Substitutions in a minibinder against a Photorhabdus DUF4087 protein

The target is a DUF4087 domain-containing protein from Photorhabdus.

Target sequence: MNKLFFILSVFFVFDVGASELRCGWLVNPSPSNIWLLDSEGEWIISIQGSYSSEGLDKIKDFPTNQYIKTGINYGYGCSCLTVETNKKKMMITNILKSKNLTLLECKTDRKLQKMPNLHLIN

Starting binder sequence: DDDEHLAHLEQELRHLKRFLKEAEADGDDDKVIKIKKEIYKTLLMYSEIKGDFDVDKNYKKITKN

Computed backbone of the complex, before any changes:
């Protein structure tokens, strides 16, 4: 269809980054260490001193009855995040929106399998 | 649940080790120091929950080049 004659008029819209919806366990077991565990794996949101996604302020507090505490201010809950990612690195680079789900929604999702054993700890 | 917390701290340690290797490959000495400190702190938390756990041995294992 179209032609070299329009090169002056072509508005280059490179990579209007498509966001994606990812749902699963939002895990925060210690300060500033956060990831989303969904059906595809562990999507890093932040690592203390090393990495932080844009849009962390979009993450909403969970209701007390929809959050499992593993420490005073730490634990995990079920969430859907609208995100931009680096898929090769399994990293979330921007969080655009957050929607909290019920614990039951993640607990009944068979695709959210427990993680493989880590051989670094004995 | 302690078992769940331990499992999540193990996930954290895996992420920290990956970021340590990347920082070392980048020659980012400041970030290497910060990540090693975070690994040790995470192992201390792990030890407090698990008990009968050798923090120093696991630190050396995780931070080995």
């Amino acid at each position: 269809m179209n032609k070299l004659f329009f090169i002056l008029s072509v508005f280059f819209v490179f990579d209007v980054g498509a966001s994606e919806l990812r749902c699963g366990w939002l895990v925060n077991p210690s300060p500033s260490n956060i990831w989303l565990l969904d059906s595809e794996g562990e999507w890093i949101i932040s690592i203390q001193g090393s990495y932080s996604s844009e849009g962390l302020d979009k993450i909403k507090d969970f209701p007390t009855n929809q959050y499992i505490k593993t420490g005073i201010n730490y634990g995990y809950g079920c969430s859907c995040l609208t995100v931009e990612t680096n898929k090769k690195k399994m990293m979330i680079t921007n969080i655009l929106k957050s929607k909290n789900l019920t614990l039951l929604e993640c607990k009944t999702d068979r695709k959210l399998q427990k993680m493989p054993n880590l051989h670094l700890i004995n | 649940d302690d078992d769940e917390h331990l499992a999540h701290l193990e996930q954290e340690l895996r992420h920290l080790k990956r970021f340590l290797k990347e920082a070392e490959a980048d020659g980012d000495d400041d970030k290497v120091i910060k990540i090693k400190k975070e690994i040790y702190k995470t192992l201390l938390m792990y030890s407090e929950i698990k008990g009968d756990f050798d923090v120093d041995k696991n630190y050396k294992k995780i931070t080995k080049n």

All structures and outcomes here come from computational predictions of the binding interface, not from measurements.

Trial 1 makes the substitution Q11F in the starting binder, the first baseline. Gln11, on helix 1, hydrogen-bonds to target Trp35 and touches its Glu42 and Met115. Is the variant predicted to be a stronger binder or a weaker one?

Prediction: A weaker one, so Gln11 stays. The variant cannot be placed reliably on the target. Phenylalanine may be too bulky here, and it cannot make glutamine's hydrogen bond.

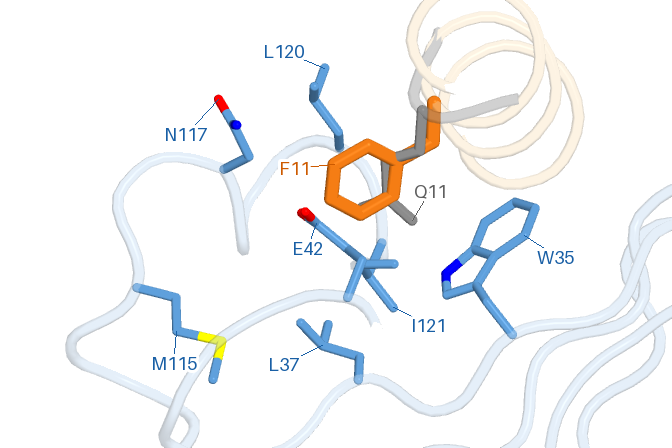
Q11F is shown near target Trp35, Glu42 and Met115, with the old side chain gray, the new one orange and target residues blue. Dashes in these pictures mark polar contacts in a single prediction; only those that persist from model to model count as bonds in the text.

Trial 2 makes E38N on helix 2, where Glu38 hydrogen-bonds to target Asn33 and rests against target Gln48. Is it likely to make the binder stickier?

Prediction: Yes, likely far stickier, and E38N enters the baseline. Asn38 only grazes those two residues, while binder Arg14 gains contact with target Leu120. The local contacts do not explain the gain; a shorter, uncharged side chain may cost less to bury.

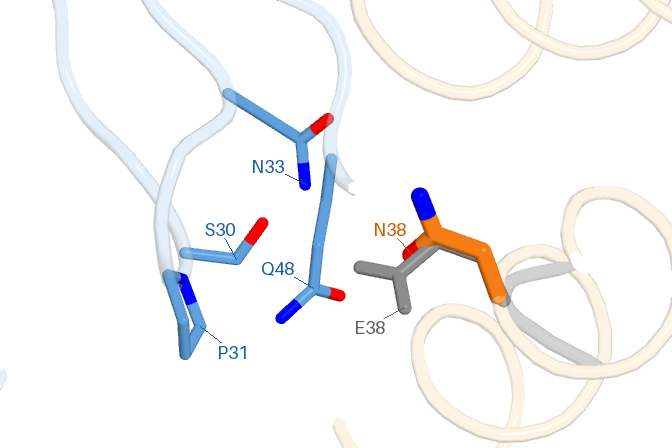
E38N is shown with target Asn33 and Gln48.

Trial 3 makes Q11K, replacing the glutamine that hydrogen-bonds to target Trp35 and touches target Glu42. Should it go into an affinity-maturation round?

Prediction: No; it seems to undermine modelled binding severely. Lys11 keeps both neighbors and forms a salt bridge with Glu42, but loses the hydrogen bond to Trp35. Taken with Q11F, this suggests a preference for a neutral, polar side chain.

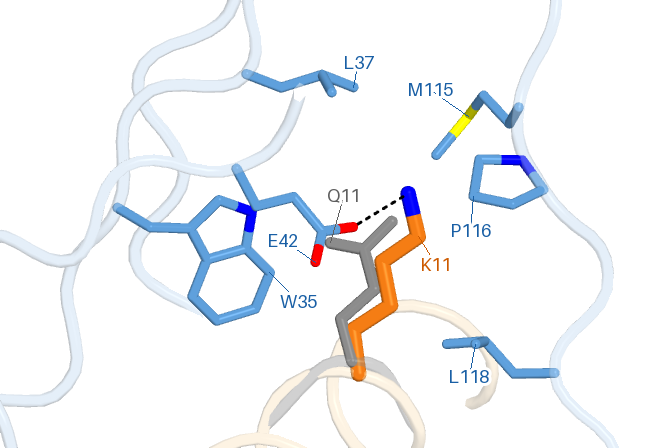
Q11K is shown with target Trp35 and Glu42.

Trial 4 makes I62M on helix 3, where Ile62 only brushes target Leu120. Hypothetically, would it make predicted binding worse or better?

Prediction: Neither, and Ile62 stays. Met62 has no lasting target contact, so this exchange of hydrophobic residues probably matters little to the interface.

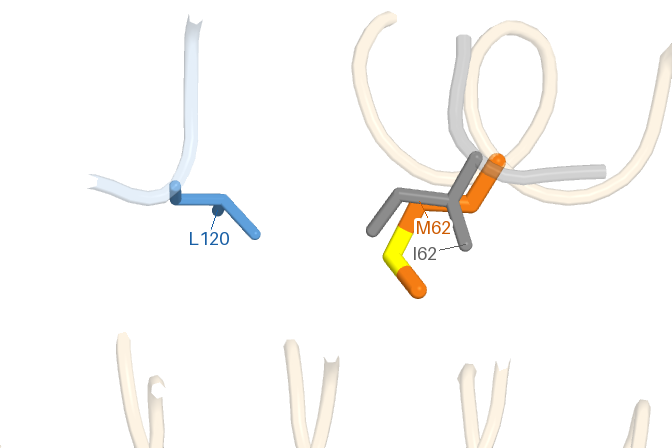
I62M is shown with target Leu120.

Trial 5 makes I35L on helix 2, where Ile35 lies against target Ser50. With this as the only difference from the baseline, would computed binding remain the same?

Prediction: No, it would increase, and I35L is carried forward. Leu35 also lies against Ser50, so the contacts offer no explanation. Leucine's greater helix propensity may contribute.

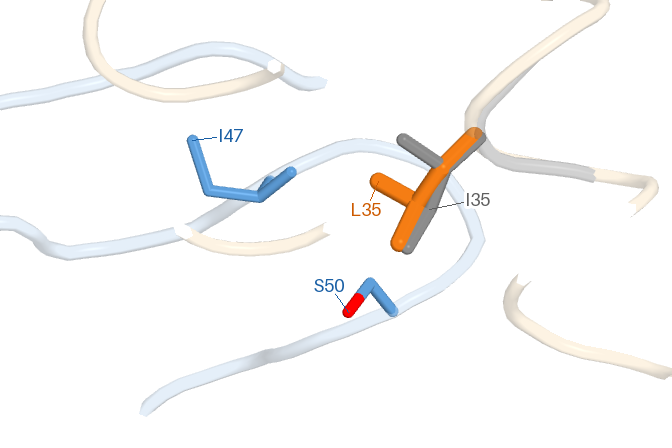
I35L is shown with target Ile47 and Ser50.

Trial 6 combines H15Y and K17S on helix 1 with M45Q on helix 2. His15 sits against target Trp35, Glu42 and Ile44, hydrogen-bonding to Glu42. Lys17 touches target Leu120, and Met45 touches target Ser30. Is the variant expected to bind more strongly than the baseline, or more weakly?

Prediction: Far more weakly, so none is kept. Tyr15 retains histidine's contacts and adds target Ile47, but Ser17 loses Leu120 and Gln45 hardly reaches Ser30. Crowding by tyrosine or lost packing could be responsible; the effects cannot be separated.

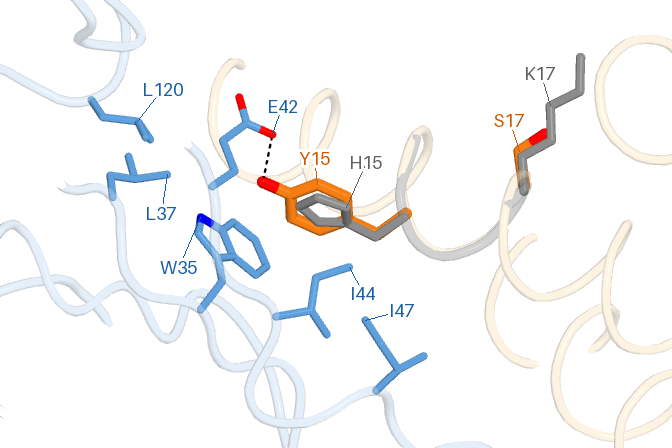
H15Y and K17S are shown with target Trp35, Glu42, Ile44, Ile47 and Leu120.

Trial 7 makes L43T on helix 2, where Leu43 has only glancing contact with target Ile121. Is the binder likely to become stickier?

Prediction: No, likely much less sticky, so Leu43 stays. Thr43 makes no steady target contact. Helix 1 gains contacts with target Pro29 and Ile47, but binder Lys17 and Phe53 lose target Leu120 and Ile121, respectively. A polar, beta-branched residue may disturb the binder's own helical packing.

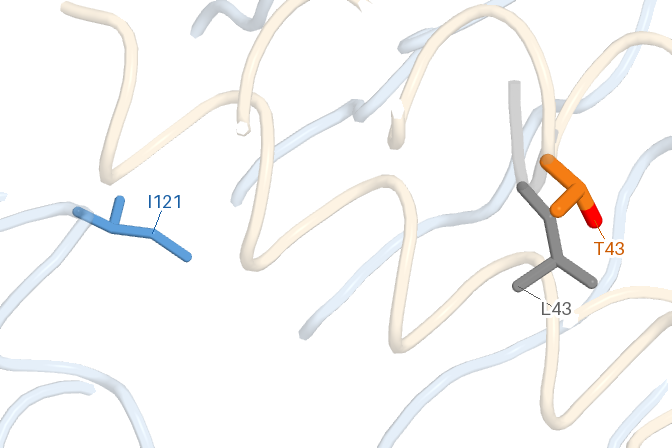
L43T is shown with target Ile121.

Trial 8 makes H5L on helix 1. His5 hydrogen-bonds to the backbone of target Pro29 and Thr70 and leans on Thr70. Does H5L belong in an affinity-maturation round?

Prediction: No; it is expected to weaken binding greatly. Leu5 finds no steady partner, the binder shifts, and contacts with target Leu120 and Ile121 are lost. Leucine's side chain cannot hydrogen-bond, so histidine's polar ring may help position the helix.

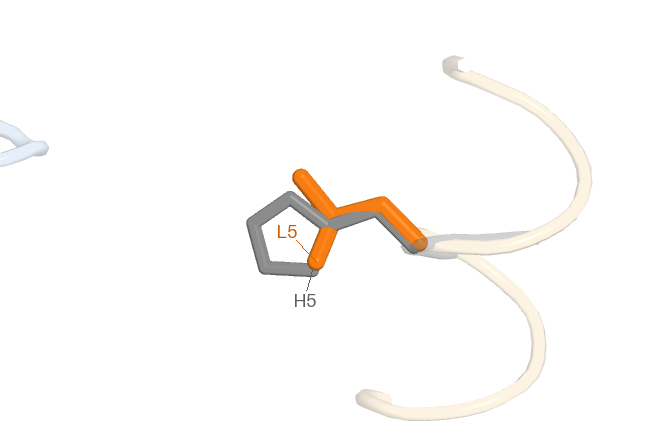
H5L is shown with the old binder laid onto the new pose and no target residue near enough to draw.

Trial 9 makes E12L on helix 1. Glu12 hydrogen-bonds to target Ser30 and Asn33 and lies against target Asn33 and Trp35. Would the modelled binder be worse at binding or better?

Prediction: Better, and E12L joins the baseline. Leu12 keeps the packing without the hydrogen bonds. Binder Leu16 now reaches target Ile47 and binder Asn38 bonds to Asn33, although binder Gln11 loses its bond to Trp35. A nonpolar side chain probably suits the tryptophan's surface better than a charge does.

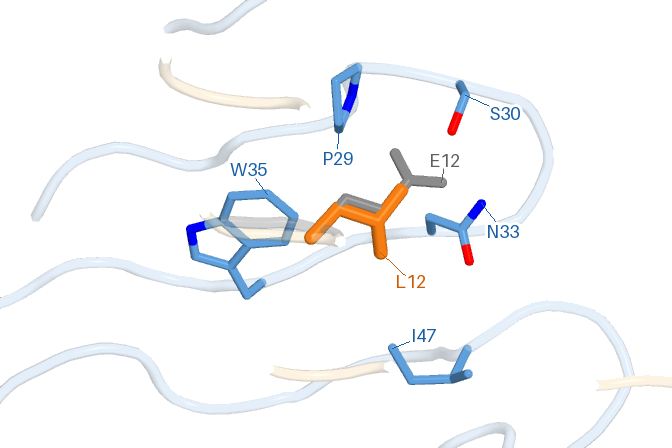
E12L is shown with target Ser30, Asn33 and Trp35.

Trial 10 makes K34R on helix 2, where Lys34 rests on target Gly49. If nothing else changed, would predicted binding remain the same?

Prediction: Yes, about the same, so the baseline is unchanged. Arg34 keeps the contact and adds a hydrogen bond to the Gly49 backbone, which may simply replace one to water.

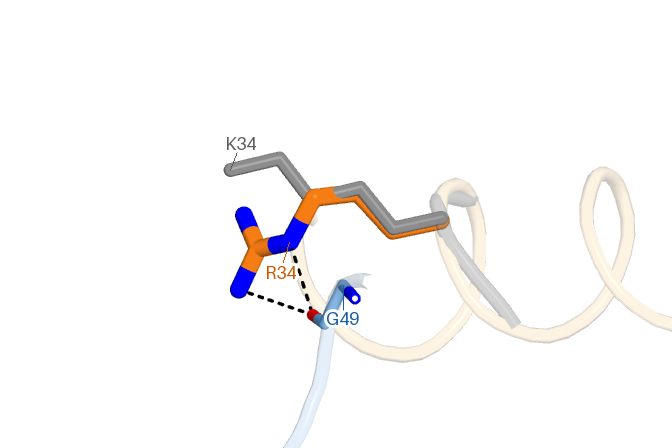
K34R is shown with target Gly49.

Trial 11 makes L9K on helix 1, where Leu9 just grazes target Pro29. Which better describes the modelled variant: a stronger binder than the baseline, or a weaker one?

Prediction: A far weaker one, so Leu9 stays. Lys9 has no stable target contact. Some contacts form elsewhere, but binder His5 loses its bonds to the target backbone and binder His8 loses Pro29. Leucine may help seat this end of the helix despite touching the target so little.

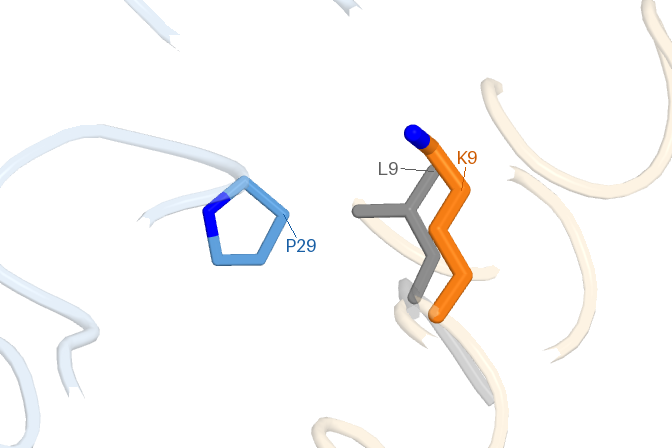
L9K is shown with target Pro29.

Trial 12 combines E4A, L16A and K34R. On helix 1, Glu4 touches and hydrogen-bonds to target Tyr76, and Leu16 touches target Ile47. Lys34 rests on target Gly49. Is the set likely to make the binder stickier?

Prediction: Yes, likely stickier, and all three are carried forward. Ala4 still touches Tyr76, Ala16 scarcely reaches Ile47, and Arg34 bonds to the Gly49 backbone. Binder Gln11 regains its bond to target Trp35, and binder His15 reaches Ile47. K34R alone is neutral, which hints that one or both helix-favoring alanines contribute, but neither is tested alone.

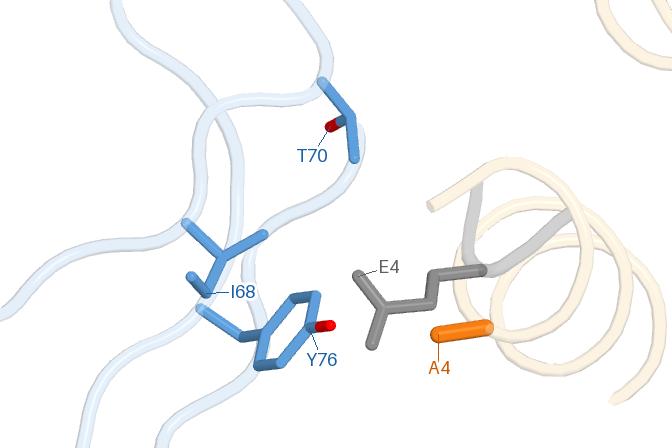
E4A is shown with target Ile68, Thr70 and Tyr76.

Trial 13 makes N58W on helix 3. Asn58 touches target Ile121 and hydrogen-bonds to the backbone of target Asn122. Should N58W go into an affinity-maturation round?

Prediction: Optional; computed binding seems unaffected, and Asn58 stays. Trp58 gives up the hydrogen bond and lies against target Leu120 and Ile121, plausibly an even trade.

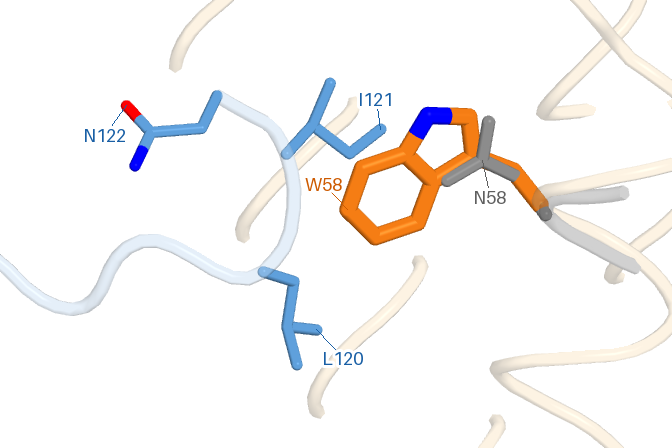
N58W is shown with target Leu120, Ile121 and Asn122.

Trial 14 combines L12Y, L43E and N58K. Leu12 lies against target Asn33 and Trp35, Leu43 has no steady target partner, and Asn58 engages target Ile121 and Asn122. Hypothetically, would predicted binding be worse or better?

Prediction: Much worse, and the baseline stands. Tyr12 adds target Ile47 to leucine's contacts, while Glu43 and Lys58 have no hold on the target. The binder shifts, and its Asn38 loses hydrogen bonds to target Asn33 and Gln48. Harm from a charge at position 43 would fit the L43T result, but no single substitution can be blamed.

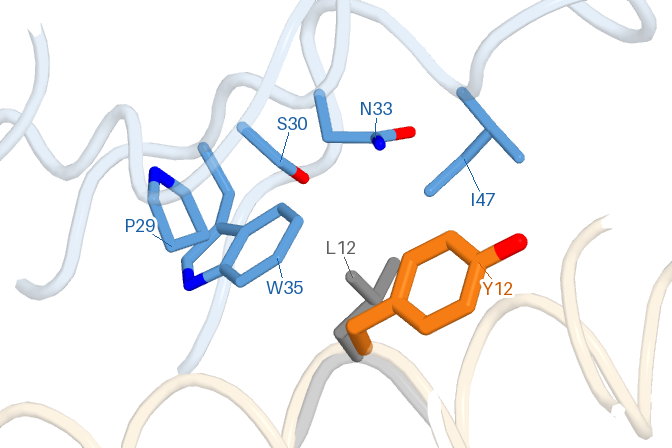
L12Y is shown with target Asn33, Trp35 and Ile47.

Trial 15 makes N58Q, lengthening the side chain that touches target Ile121 and bonds to the backbone of target Asn122. With only this difference, would modelled binding remain the same?

Prediction: Yes, about the same, so it is not adopted. Gln58 keeps Ile121 and loses the hydrogen bond. As with N58W, that bond appears dispensable.

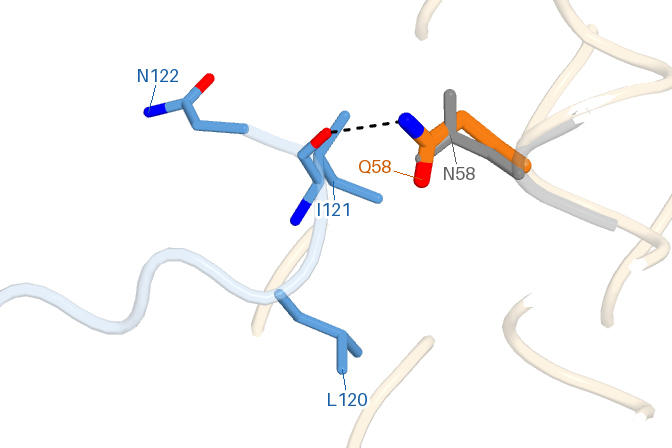
N58Q is shown with target Ile121 and Asn122.

Trial 16 makes K61E on helix 3, where Lys61 only skims target Asn122. Is the variant predicted to be a stronger binder or a weaker one?

Prediction: Neither; it binds about equivalently, and Lys61 stays. Glu61 settles against target Ile121. Tolerance of a charge reversal suggests that charge matters little here.

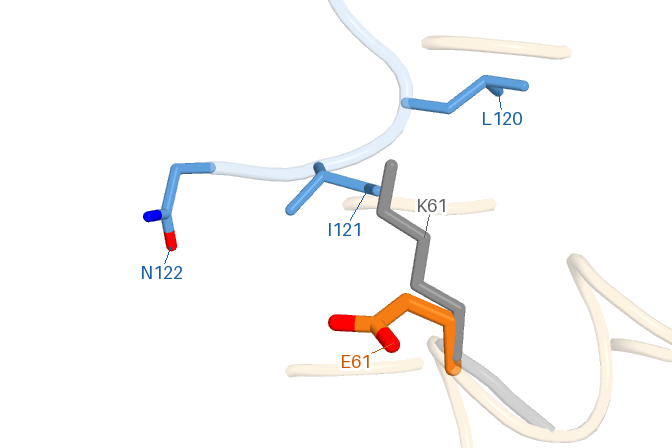
K61E is shown with target Ile121 and Asn122.

Trial 17 combines H8W, R34H and K61L. His8, on helix 1, lies against target Val27 and Tyr76. Arg34 bonds to the backbone of target Gly49, and Lys61 skims target Asn122. Is a stickier binder likely?

Prediction: No, likely a less sticky one, so none is kept. Trp8 adds target Pro29 and Leu37 to histidine's contacts, His34 touches Gly49 without the bond, and Leu61 has no steady partner. Binder Arg14 loses its salt bridge to target Glu42. The larger ring may nudge helix 1, though its effect is not isolated.

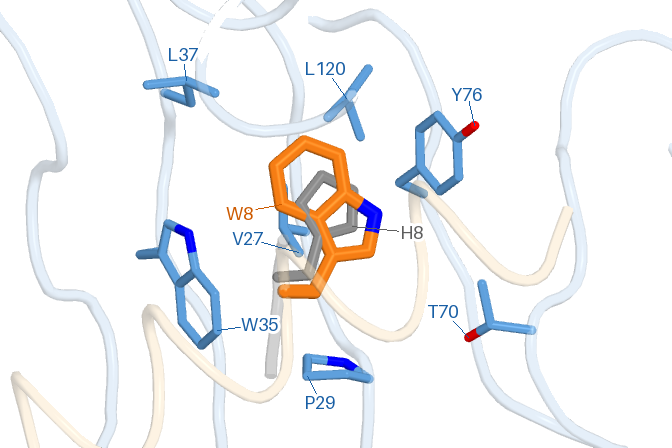
H8W is shown with target Val27, Pro29, Leu37 and Tyr76.

Trial 18 makes H15L. His15 sits against target Trp35, Glu42, Ile44 and Ile47 and hydrogen-bonds to Glu42. Should H15L go into an affinity-maturation round?

Prediction: Optional; predicted binding seems unaffected, and His15 stays. Leu15 touches the same residues without the hydrogen bond, suggesting that covering this largely hydrophobic patch is what counts.

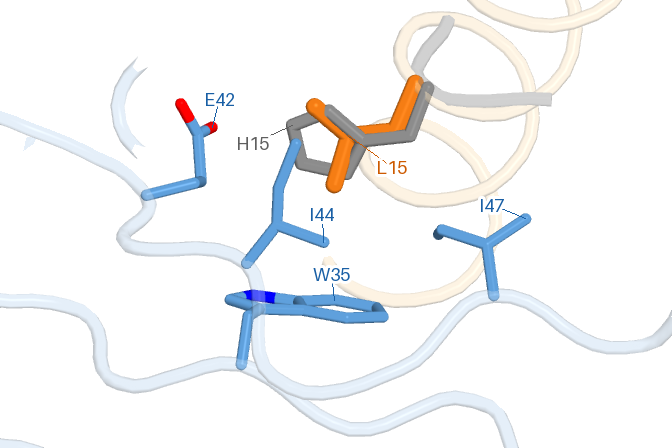
H15L is shown with target Trp35, Glu42, Ile44 and Ile47.

Trial 19 combines E10F and R14Q on helix 1 with F53I in a loop. Glu10 brushes target Leu118, His119 and Leu120. Arg14 forms a salt bridge with target Glu42 and touches Leu118 and Leu120, while Phe53 lies on target Ile121. Would computed binding be worse or better?

Prediction: Neither, so the baseline holds. Phe10 lies against target His119 and Ile121, Ile53 meets target Ile121 and Asn122, and Gln14 has no lasting contact. New packing may offset the loss of arginine's interactions.

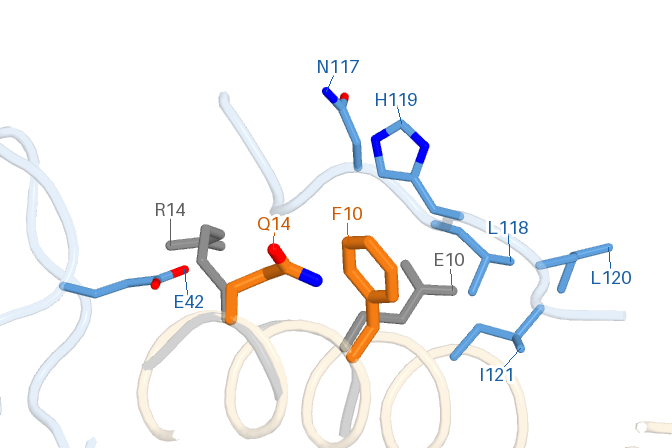
E10F and R14Q are shown with target Glu42, Leu118, His119, Leu120 and Ile121.

The best design overall is the trial 12 variant, which carries E4A, E12L, L16A, K34R, I35L and E38N and is predicted to bind far better than the start.

Final binder sequence: DDDAHLAHLEQLLRHAKRFLKEAEADGDDDKVIRLKKNIYKTLLMYSEIKGDFDVDKNYKKITKN

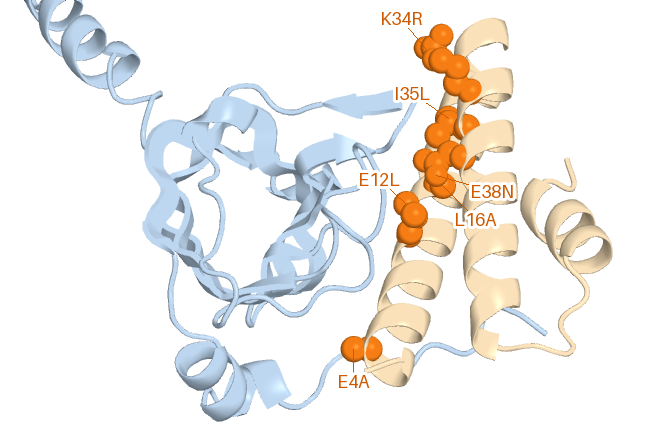
The whole final complex is shown with the target pale blue, the binder pale orange and side chains that differ from the start as orange spheres.

The predictions favor a binder whose helix 1 covers target Trp35 and its neighbors. They prefer neutral, polar glutamine at binder position 11, leucine over glutamate at 12, and histidine or leucine at 15. Binder Phe19, never varied, extends this surface onto target Ile44, Ile47, Tyr51 and Met91, while binder Ala4, His5 and His8 meet the patch formed by target Val27, Thr70 and Tyr76. On helix 2, they favor Leu35 against target Ser50 and, especially, a short, neutral Asn38 beside target Asn33 and Gln48. Binder positions 34, 58, 61 and 62 tolerate the single substitutions tried.

The predictions argue against phenylalanine or lysine at binder position 11 and leucine at 5. They also disfavor lysine at 9 and threonine at 43, where leucine seems to matter despite little target contact. An added salt bridge or hydrogen bond is not enough on its own to improve predicted binding to this target.